# Side-Chain Requirements for an Antibody Fv against an Erysipelothrix DUF4303 Protein

A surface that mixes charged and nonpolar groups poses a double problem, since a binder must cover the hydrocarbon without stranding the charges away from water. The largely helical site considered here, on a DUF4303 domain-containing protein from Erysipelothrix, was of this kind. No experiment stands behind the structures or binding outcomes described; all were predicted.

Target sequence: MVVSKRTAIANIKKETGLFLEENMKHFIIDNASMEFYAMAVDVNSQNGMLSISLNTDFDFKKKLLQYRIQSQNDQYNQNDAIERLKFTTNEWHYQAFASMCPLNEDLYEHYFSQNFETYLDIITACLIEFKDTEAYDMIPKCDCFSIFCKAEEEPHNISLNRIKRIEDKMVI

Starting Fv: VH: EVQLQQSGVELVRAGSSVKMSCKASGYIFKNHKINWVKQRPGQGLEWIGYNSPGEGDTAYNEKFKGKTTLTVDKSSSTAYMQLRSLTSEDSAVYFCARLEGFFYDDPRVYWGQGTTLTVSS VL: DIQMTQIPSSLSASLGDRVSISCRASQDDELYFNWYQQKPDGTIKLLIYFYDQLNSGVPSRFSGSGSGTDYSLTISNLEQEDIATYFCQQKDSLPATFGGGTKLEIK

Predicted starting complex, target first:
Amino acid sequence: MVVSKRTAIANIKKETGLFLEENMKHFIIDNASMEFYAMAVDVNSQNGMLSISLNTDFDFKKKLLQYRIQSQNDQYNQNDAIERLKFTTNEWHYQAFASMCPLNEDLYEHYFSQNFETYLDIITACLIEFKDTEAYDMIPKCDCFSIFCKAEEEPHNISLNRIKRIEDKMVI
Amino acid sequence: EVQLQQSGVELVRAGSSVKMSCKASGYIFKNHKINWVKQRPGQGLEWIGYNSPGEGDTAYNEKFKGKTTLTVDKSSSTAYMQLRSLTSEDSAVYFCARLEGFFYDDPRVYWGQGTTLTVSS
Amino acid sequence: DIQMTQIPSSLSASLGDRVSISCRASQDDELYFNWYQQKPDGTIKLLIYFYDQLNSGVPSRFSGSGSGTDYSLTISNLEQEDIATYFCQQKDSLPATFGGGTKLEIK
Repeated sequence: MVVSKRTAIANIKKETGLFLEENMKHFIIDNASMEFYAMAVDVNSQNGMLSISLNTDFDFKKKLLQYRIQSQNDQYNQNDAIERLKFTTNEWHYQAFASMCPLNEDLYEHYFSQNFETYLDIITACLIEFKDTEAYDMIPKCDCFSIFCKAEEEPHNISLNRIKRIEDKMVI
Repeated sequence: EVQLQQSGVELVRAGSSVKMSCKASGYIFKNHKINWVKQRPGQGLEWIGYNSPGEGDTAYNEKFKGKTTLTVDKSSSTAYMQLRSLTSEDSAVYFCARLEGFFYDDPRVYWGQGTTLTVSS
Repeated sequence: DIQMTQIPSSLSASLGDRVSISCRASQDDELYFNWYQQKPDGTIKLLIYFYDQLNSGVPSRFSGSGSGTDYSLTISNLEQEDIATYFCQQKDSLPATFGGGTKLEIK
């Protein structure tokens, strides 16, 4: 490979940062009257593609009501089922409204296809840095606002554990 | 230029308390954690914990949780570490430090010069 | 807590020598290992991060390697300025922990 792993990581950081800032500024300008409880970045393990999603409490409660009406049992009265639905990004109102690959296909395949957890860690670190940007401050957030990086079909507790683990590595 | 300026040498009696400072400059203080590290003479380094000035939270190594209190003053861009119930085991150099960048991508660690604490019986 | 066993505790070598310092973690796995240099005046500098990545401004004669629980720092072509104490560090879990240090002296 002509590009080193160090350079590939630097490129991921740069491209992901620009992607998050630019798309979030644009999205929030159009949606400033909303109040969001979560922002997620879904990561495709096959090609490293990033997709941004957000959701509001109003949209979540609407979705929950729909599932309760459709269900013939009380499963969506249980806290764990409610929590799973709340953080299933495929059910969100503003799902995958922007997507990009921060690293070209050949470099992703070479460095990260067999080391996907490291890729998730890098993207999670980018999200933590994004919290220091004006674009992040612009998001109308509820008190319990959550931001996380998520592999496809990953349980939410794994995503939460990752962001805490990465935040802990931002010590010296 | 990022700088962490620590308070001077401390000589204190066993059983008392001490509060040392770490004044930050050259960056936006509220945006970054300040870490604290202990180094006893001829010994390795021990991570104590961090202040998070913007979020107002702290984290502690469990070993130091009853010994230390970490605080910040945002108006003066200063982080503080208080040590209580001092013993000779607390005699050490204490550093504050700030990480910049990713742990995967060319991180920068900015260290204060250290504060030497000597606890006399 | 992850215990870091660093060997040797002191090392004496000649200019131009190749030296290695070993660090063993008490738990298998992750690669969040750093190496620090502390000069005699007390200043501390990050040399190696993520077990084998050379930090900017660090001479290429420094290198890191390892896997699992066993990691090493190698200094090739030892120079006078390399007189220092060297520490390994893990950040796989809190609390971050350091090795006991290796004091390097020139004969």

Residues were numbered sequentially along each chain, not by an antibody scheme. Binder residues are marked VH or VL, and unmarked residues belong to the target. Each variant was built on, and compared with, the best design up to that point, termed the baseline.

## 1. VH positions 29 and 31

The first variant changed VH phenylalanine 29 to lysine and VH asparagine 31 to threonine, both in CDR-H1. The starting design could not be placed reliably on the target, so neither original residue had assignable contacts. In predicted binding, the advantage went to the variant by a wide margin, and it became the baseline.

Both new residues lay against Asp132, and VH Thr31 hydrogen-bonded to it through side chain and backbone. A hydroxyl donor and a nearby positive charge both suit a carboxylate, which may have anchored the loop, although their contributions could not be separated.

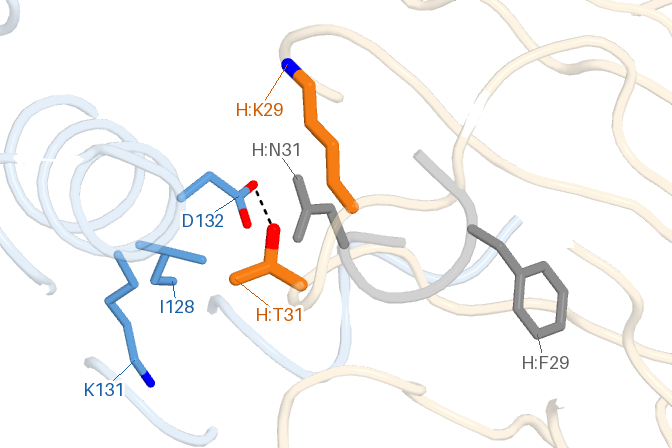
VH phenylalanine 29 to lysine and asparagine 31 to threonine are shown with Ile128, Lys131 and Asp132, with old side chains gray, new ones orange and target residues blue. Dashes in these pictures mark polar contacts in a single prediction; some don't hold up in repeat predictions, and the text doesn't count them.

## 2. VH position 103 and VL position 92

VH phenylalanine 103 to histidine was combined with VL aspartate 92 to tryptophan. The phenylalanine, in CDR-H3, had rested on Ile166, Lys169 and Met170, while the aspartate, in CDR-L3, made a backbone hydrogen bond to Lys169. Carrying both changes, the binder was severely impaired in predicted binding, and the baseline stood.

No dependable binding arrangement remained. A polar imidazole on a mostly nonpolar patch or a bulky indole beside the lysine could each have been responsible.

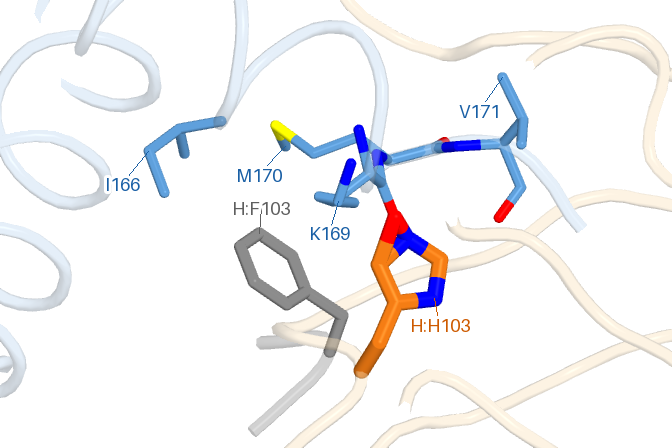
VH phenylalanine 103 to histidine is shown with Ile166, Lys169, Met170 and Val171.

## 3. VH position 35

VH asparagine 35, which sat in CDR-H1 against Val171 and Ile172 at the end of the target chain, was changed to methionine. This variant was expected to bind far less tightly than the baseline and was discarded.

Its position on the target became uncertain. Methionine might seem a good match for aliphatic neighbors, but it is longer than asparagine and lacks the amide, so crowding or lost hydrogen bonding may have outweighed the added hydrophobicity.

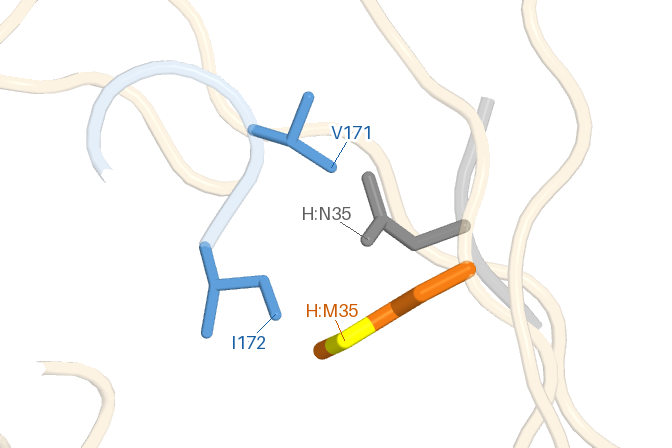
VH asparagine 35 to methionine is shown with Val171 and Ile172.

## 4. VH position 102

VH phenylalanine 102, in CDR-H3, was changed to aspartate. Its ring had packed against the helical residues Lys13, Ile122, Ala125, Cys126 and Glu129. The predicted comparison favored the baseline, which was kept.

The aspartate formed a salt bridge with Lys13, but it approached the like charge of Glu129 and left Ile122, Ala125 and Cys126 untouched. Across the interface, VL Asp92 replaced VL Glu30 as the salt-bridge partner of Lys169. The ion pair with Lys13 apparently could not repay the repulsion and lost packing.

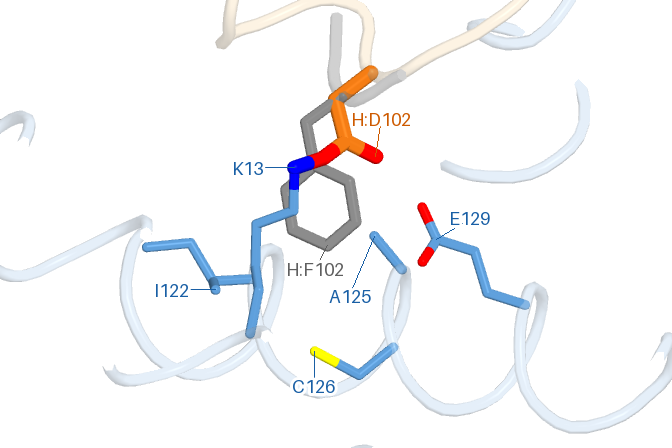
VH phenylalanine 102 to aspartate is shown with Lys13, Ile122, Ala125, Cys126 and Glu129.

## 5. VL positions 32 and 92

VL tyrosine 32 to phenylalanine was paired with VL aspartate 92 to glutamate. Both original residues engaged Lys169, the CDR-L1 tyrosine by packing and the aspartate by a backbone hydrogen bond. The binder was essentially unchanged in predicted binding, and neither change was adopted.

VL Phe32 still lay against the lysine, suggesting that the hydroxyl was dispensable. VL Glu92 gained a salt bridge to Lys169 while VL Glu30 lost its own, so one acid seemed simply to have stood in for another.

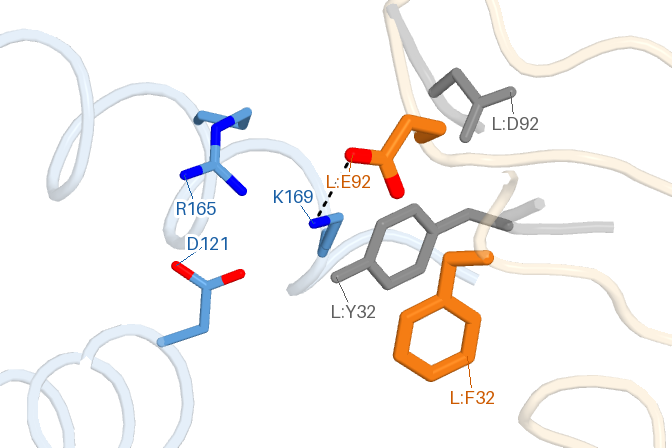
VL tyrosine 32 to phenylalanine and aspartate 92 to glutamate are shown with Asp121, Arg165 and Lys169.

## 6. VH position 107 and VL position 32

This variant joined VH proline 107 to tryptophan with VL tyrosine 32 to phenylalanine. The CDR-H3 proline had no persistent target contact, and the tyrosine packed on Lys169. The variant was expected to bind more tightly than the baseline, and both changes were carried forward.

VH Trp107 only grazed Lys169 and Met170, and VL Phe32 kept the tyrosine's contact. Elsewhere, VH Asn35 gained a hydrogen bond to the Val171 backbone and VH Phe103 reached Asp121 and Ala125, while VH Ala97, VH Val109 and VH Trp111 withdrew from Ile172. The benefit may have come from this resettling, but neither change was tested alone.

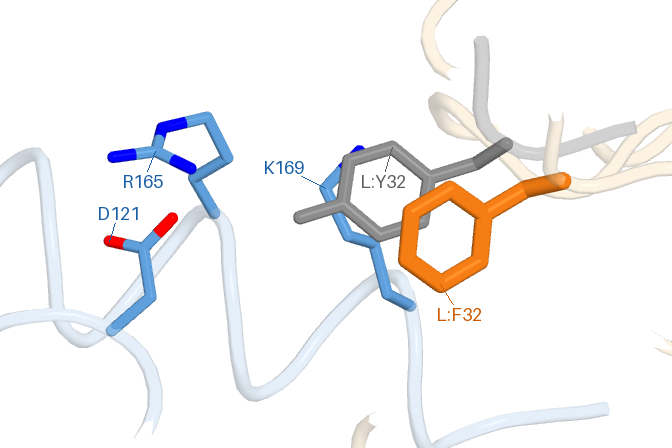
VL tyrosine 32 to phenylalanine is shown with Asp121, Arg165 and Lys169.

## 7. VH position 30

VH lysine 30, in CDR-H1, was changed to tyrosine. The lysine had formed a salt bridge with Asp137, hydrogen-bonded to the Lys131 backbone, and met Asp132 through packing and a backbone hydrogen bond. In computed binding, the baseline held a large advantage and remained in place.

The tyrosine kept the bond to Asp132, packed on Ile128, Lys131 and Glu167, and hydrogen-bonded to Glu167. However, the Asp137 bridge disappeared, as did the VH Asn35 bond to Val171 and the bridge from VH Asp105 to Arg6. Losing the positive charge beside this acidic patch probably shifted the Fv enough to disturb distant contacts.

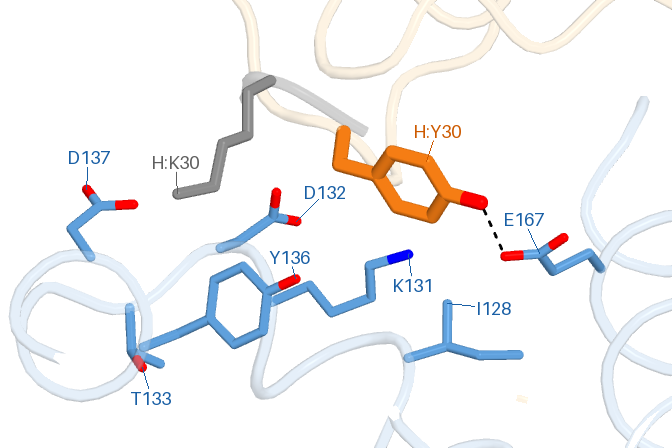
VH lysine 30 to tyrosine is shown with Ile128, Lys131, Asp132, Asp137 and Glu167.

## 8. VH positions 31 and 101

VH threonine 31 to asparagine, a reversion, accompanied VH glycine 101 to tyrosine. The threonine had packed on Lys131 and Asp132 and hydrogen-bonded to the latter, whereas the CDR-H3 glycine lightly touched Glu129 and Met170. With these changes the binder was greatly impaired in predicted binding, and both were rejected.

VH Asn31 touched Asp132 without hydrogen-bonding to it, and VH Tyr101 merely brushed Lys13 and Glu129. VH Asn35 also lost its bond to Val171. The result was consistent with an anchoring role for threonine, though replacing a flexible glycine with a large ring could equally have distorted CDR-H3.

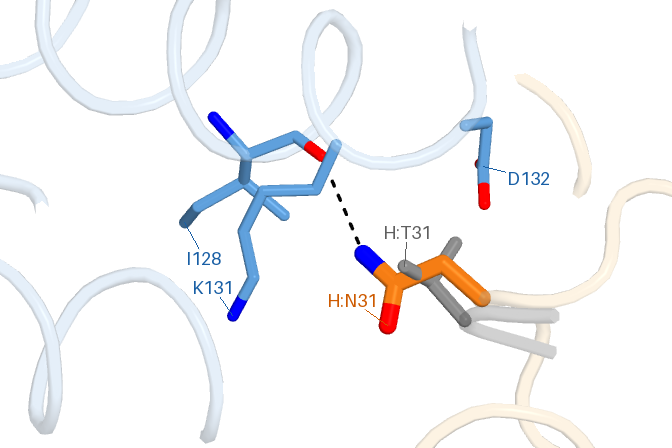
VH threonine 31 to asparagine is shown with Ile128, Lys131 and Asp132.

## 9. VH position 99 and VL position 96

VH leucine 99 to asparagine was made alongside VL alanine 96 to valine. The CDR-H3 leucine had packed on Met170, Val171 and Ile172, and the CDR-L3 alanine made marginal contact with Ile172. The variant was expected to bind about as well as the baseline and was not taken further.

Both new residues packed on Val171, and VH Lys33 gained contact with Met170 and the Glu167 backbone. These additions may have offset the leucine's broader coverage, so the tie did not show that leucine was dispensable on its own.

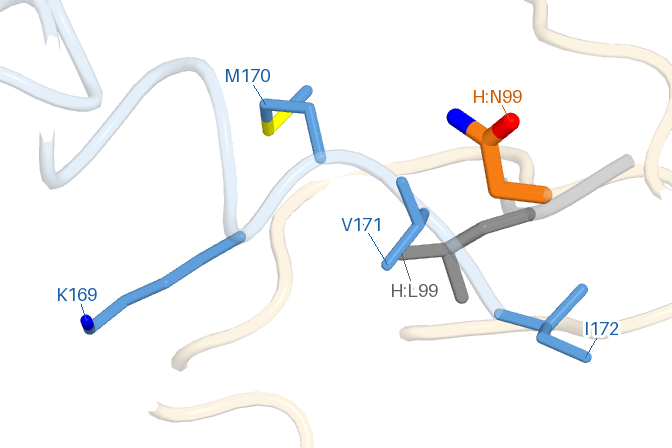
VH leucine 99 to asparagine is shown with Lys169, Met170, Val171 and Ile172.

## 10. VH position 103

VH phenylalanine 103, which by then rested on Asp121, Ala125 and Ile166, was changed to leucine. The advantage in predicted binding lay with the variant, which became the baseline.

Leucine touched the same residues, and neighboring VH Tyr104 lost contact with Ile9, so the contacts did not explain the gain. A smaller, branched hydrocarbon may have fitted this surface more comfortably than a flat ring.

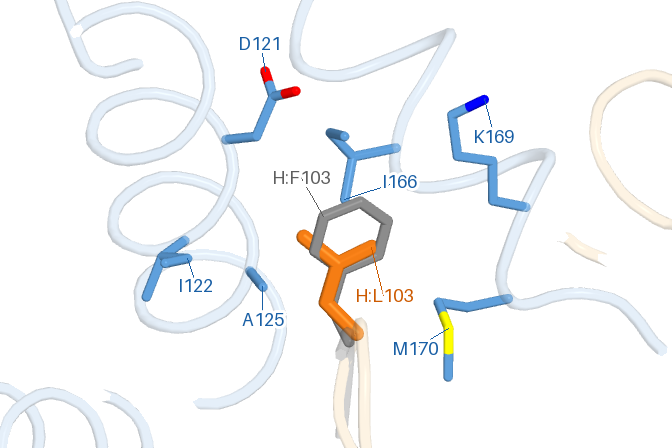
VH phenylalanine 103 to leucine is shown with Asp121, Ile122, Ala125 and Ile166.

## 11. VH position 102

VH phenylalanine 102 was changed to asparagine. In this baseline the ring contacted Ile9 as well as Lys13, Ile122, Ala125, Cys126 and Glu129. So altered, the binder was heavily impaired in modelled binding, and phenylalanine was retained.

Asparagine reached only the charged Lys13 and Glu129, and VH Asn35 lost its bond to Val171. Because a neutral amide also fared poorly, repulsion was unlikely to be the whole explanation for the earlier aspartate result. Both small polar residues gave up the nonpolar packing, the probable common cause.

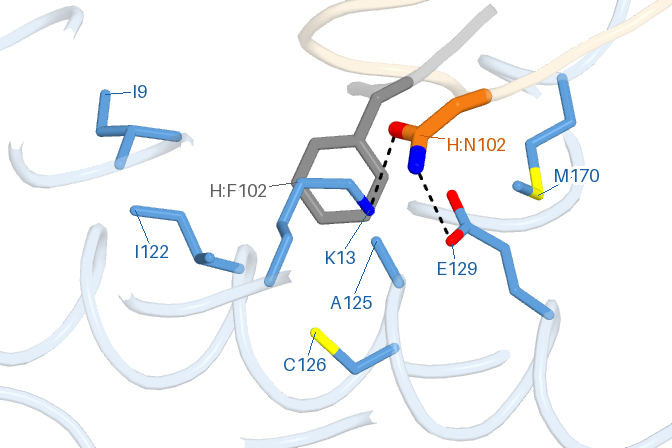
VH phenylalanine 102 to asparagine is shown with Ile9, Lys13, Ile122, Ala125, Cys126 and Glu129.

## 12. VL positions 30 and 92

VL glutamate 30 to tryptophan was combined with VL aspartate 92 to glutamine. Both acids, in CDR-L1 and CDR-L3 respectively, had formed salt bridges with Lys169. The variant was expected to bind much less tightly than the baseline and was set aside.

VL Trp30 found no lasting contact, and VL Gln92 kept only the backbone hydrogen bond to Lys169. The VH Asn35 hydrogen bond also moved from Val171 to Ile172. Leaving the lysine without these counter-charges probably weakened the hold on the end of the target chain.

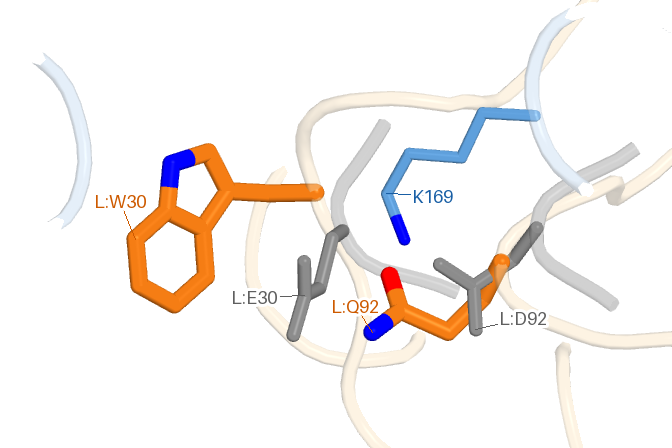
VL glutamate 30 to tryptophan and aspartate 92 to glutamine are shown with Lys169.

## 13. VL positions 30 and 92

The same partners of Lys169 were changed to their amides, VL glutamate 30 to glutamine and VL aspartate 92 to asparagine. In predicted binding the baseline had the advantage, and the acids stayed.

VL Gln30 made no stable contact, while VL Asn92 preserved the backbone bond but no salt bridge. Since the amides nearly match the acids in shape, this pointed more directly to charge. The penalty was smaller than in the preceding variant, where bulk may have added a cost.

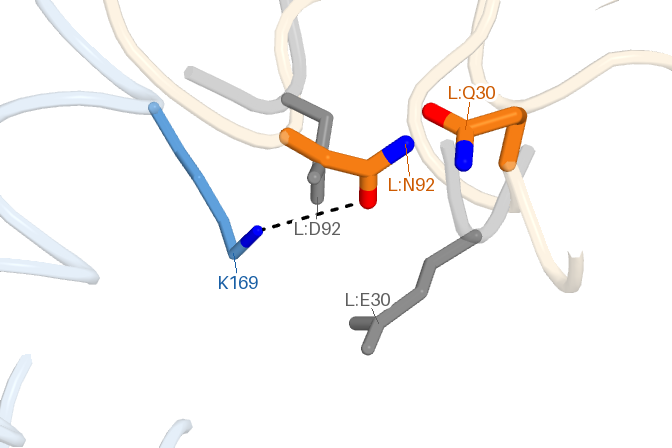
VL glutamate 30 to glutamine and aspartate 92 to asparagine are shown with Lys169.

## 14. VL position 49

VL tyrosine 49, a framework residue in slight contact with Arg6, was changed to tryptophan. The binder was effectively unchanged in predicted binding, and the baseline was kept.

The indole likewise only skimmed Arg6, although VH Tyr104 regained contact with Ile9. The position was probably too peripheral for a larger ring to matter.

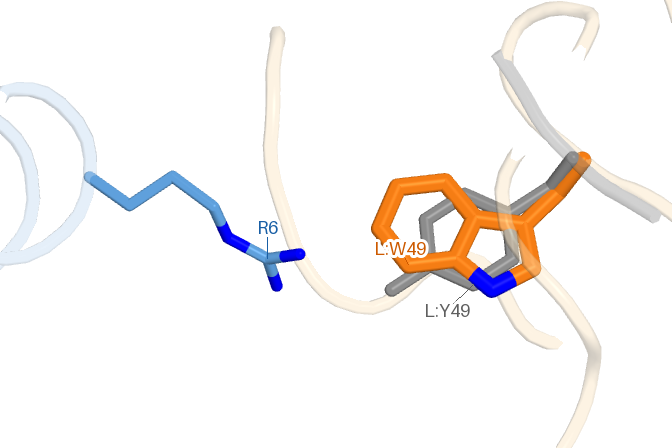
VL tyrosine 49 to tryptophan is shown with Arg6.

## The resulting design and the demands of the site

The best design overall was variant 10, which carried VH Lys29, VH Thr31, VH Leu103, VH Trp107 and VL Phe32. It had a confidently modelled interface and was predicted to bind far better than the starting Fv.

Final Fv: VH: EVQLQQSGVELVRAGSSVKMSCKASGYIKKTHKINWVKQRPGQGLEWIGYNSPGEGDTAYNEKFKGKTTLTVDKSSSTAYMQLRSLTSEDSAVYFCARLEGFLYDDWRVYWGQGTTLTVSS VL: DIQMTQIPSSLSASLGDRVSISCRASQDDELFFNWYQQKPDGTIKLLIYFYDQLNSGVPSRFSGSGSGTDYSLTISNLEQEDIATYFCQQKDSLPATFGGGTKLEIK

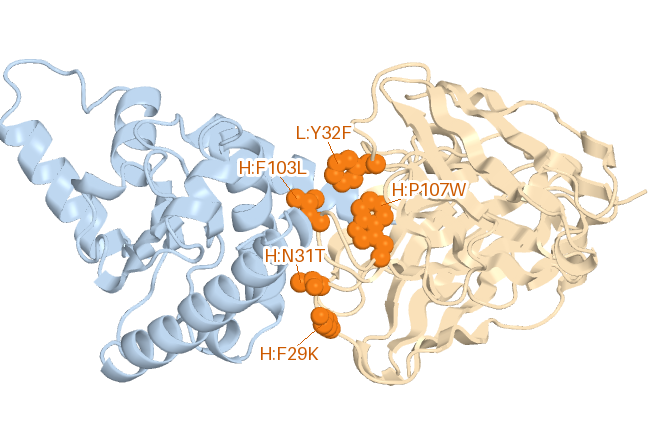
The whole final complex is shown with the target pale blue, the binder pale orange and side chains that differ from the start as orange spheres.

The predictions favored a nonpolar center flanked by complementary charges. At the center, VH 102 called for a large hydrophobic group such as phenylalanine against Ile9, Ile122, Ala125 and Cys126, with leucine preferred to phenylalanine at VH 103. On one flank, Asp132 and Asp137 were best served by positive charge and hydrogen-bond donors, most clearly VH Lys30, with VH Lys29 and VH Thr31 supported only jointly. On the other, Lys169 favored an acid at VL 30, VL 92 or both, beside an aromatic ring at VL 32. Val171 and Ile172 were held by packing and by the compact amide of VH Asn35.

The same predictions argued against small polar residues at VH 102, methionine at VH 35, tyrosine at VH 30, and neutralizing both acids around Lys169. New contacts were generally a poor exchange when they displaced nonpolar packing or left a target charge without its partner.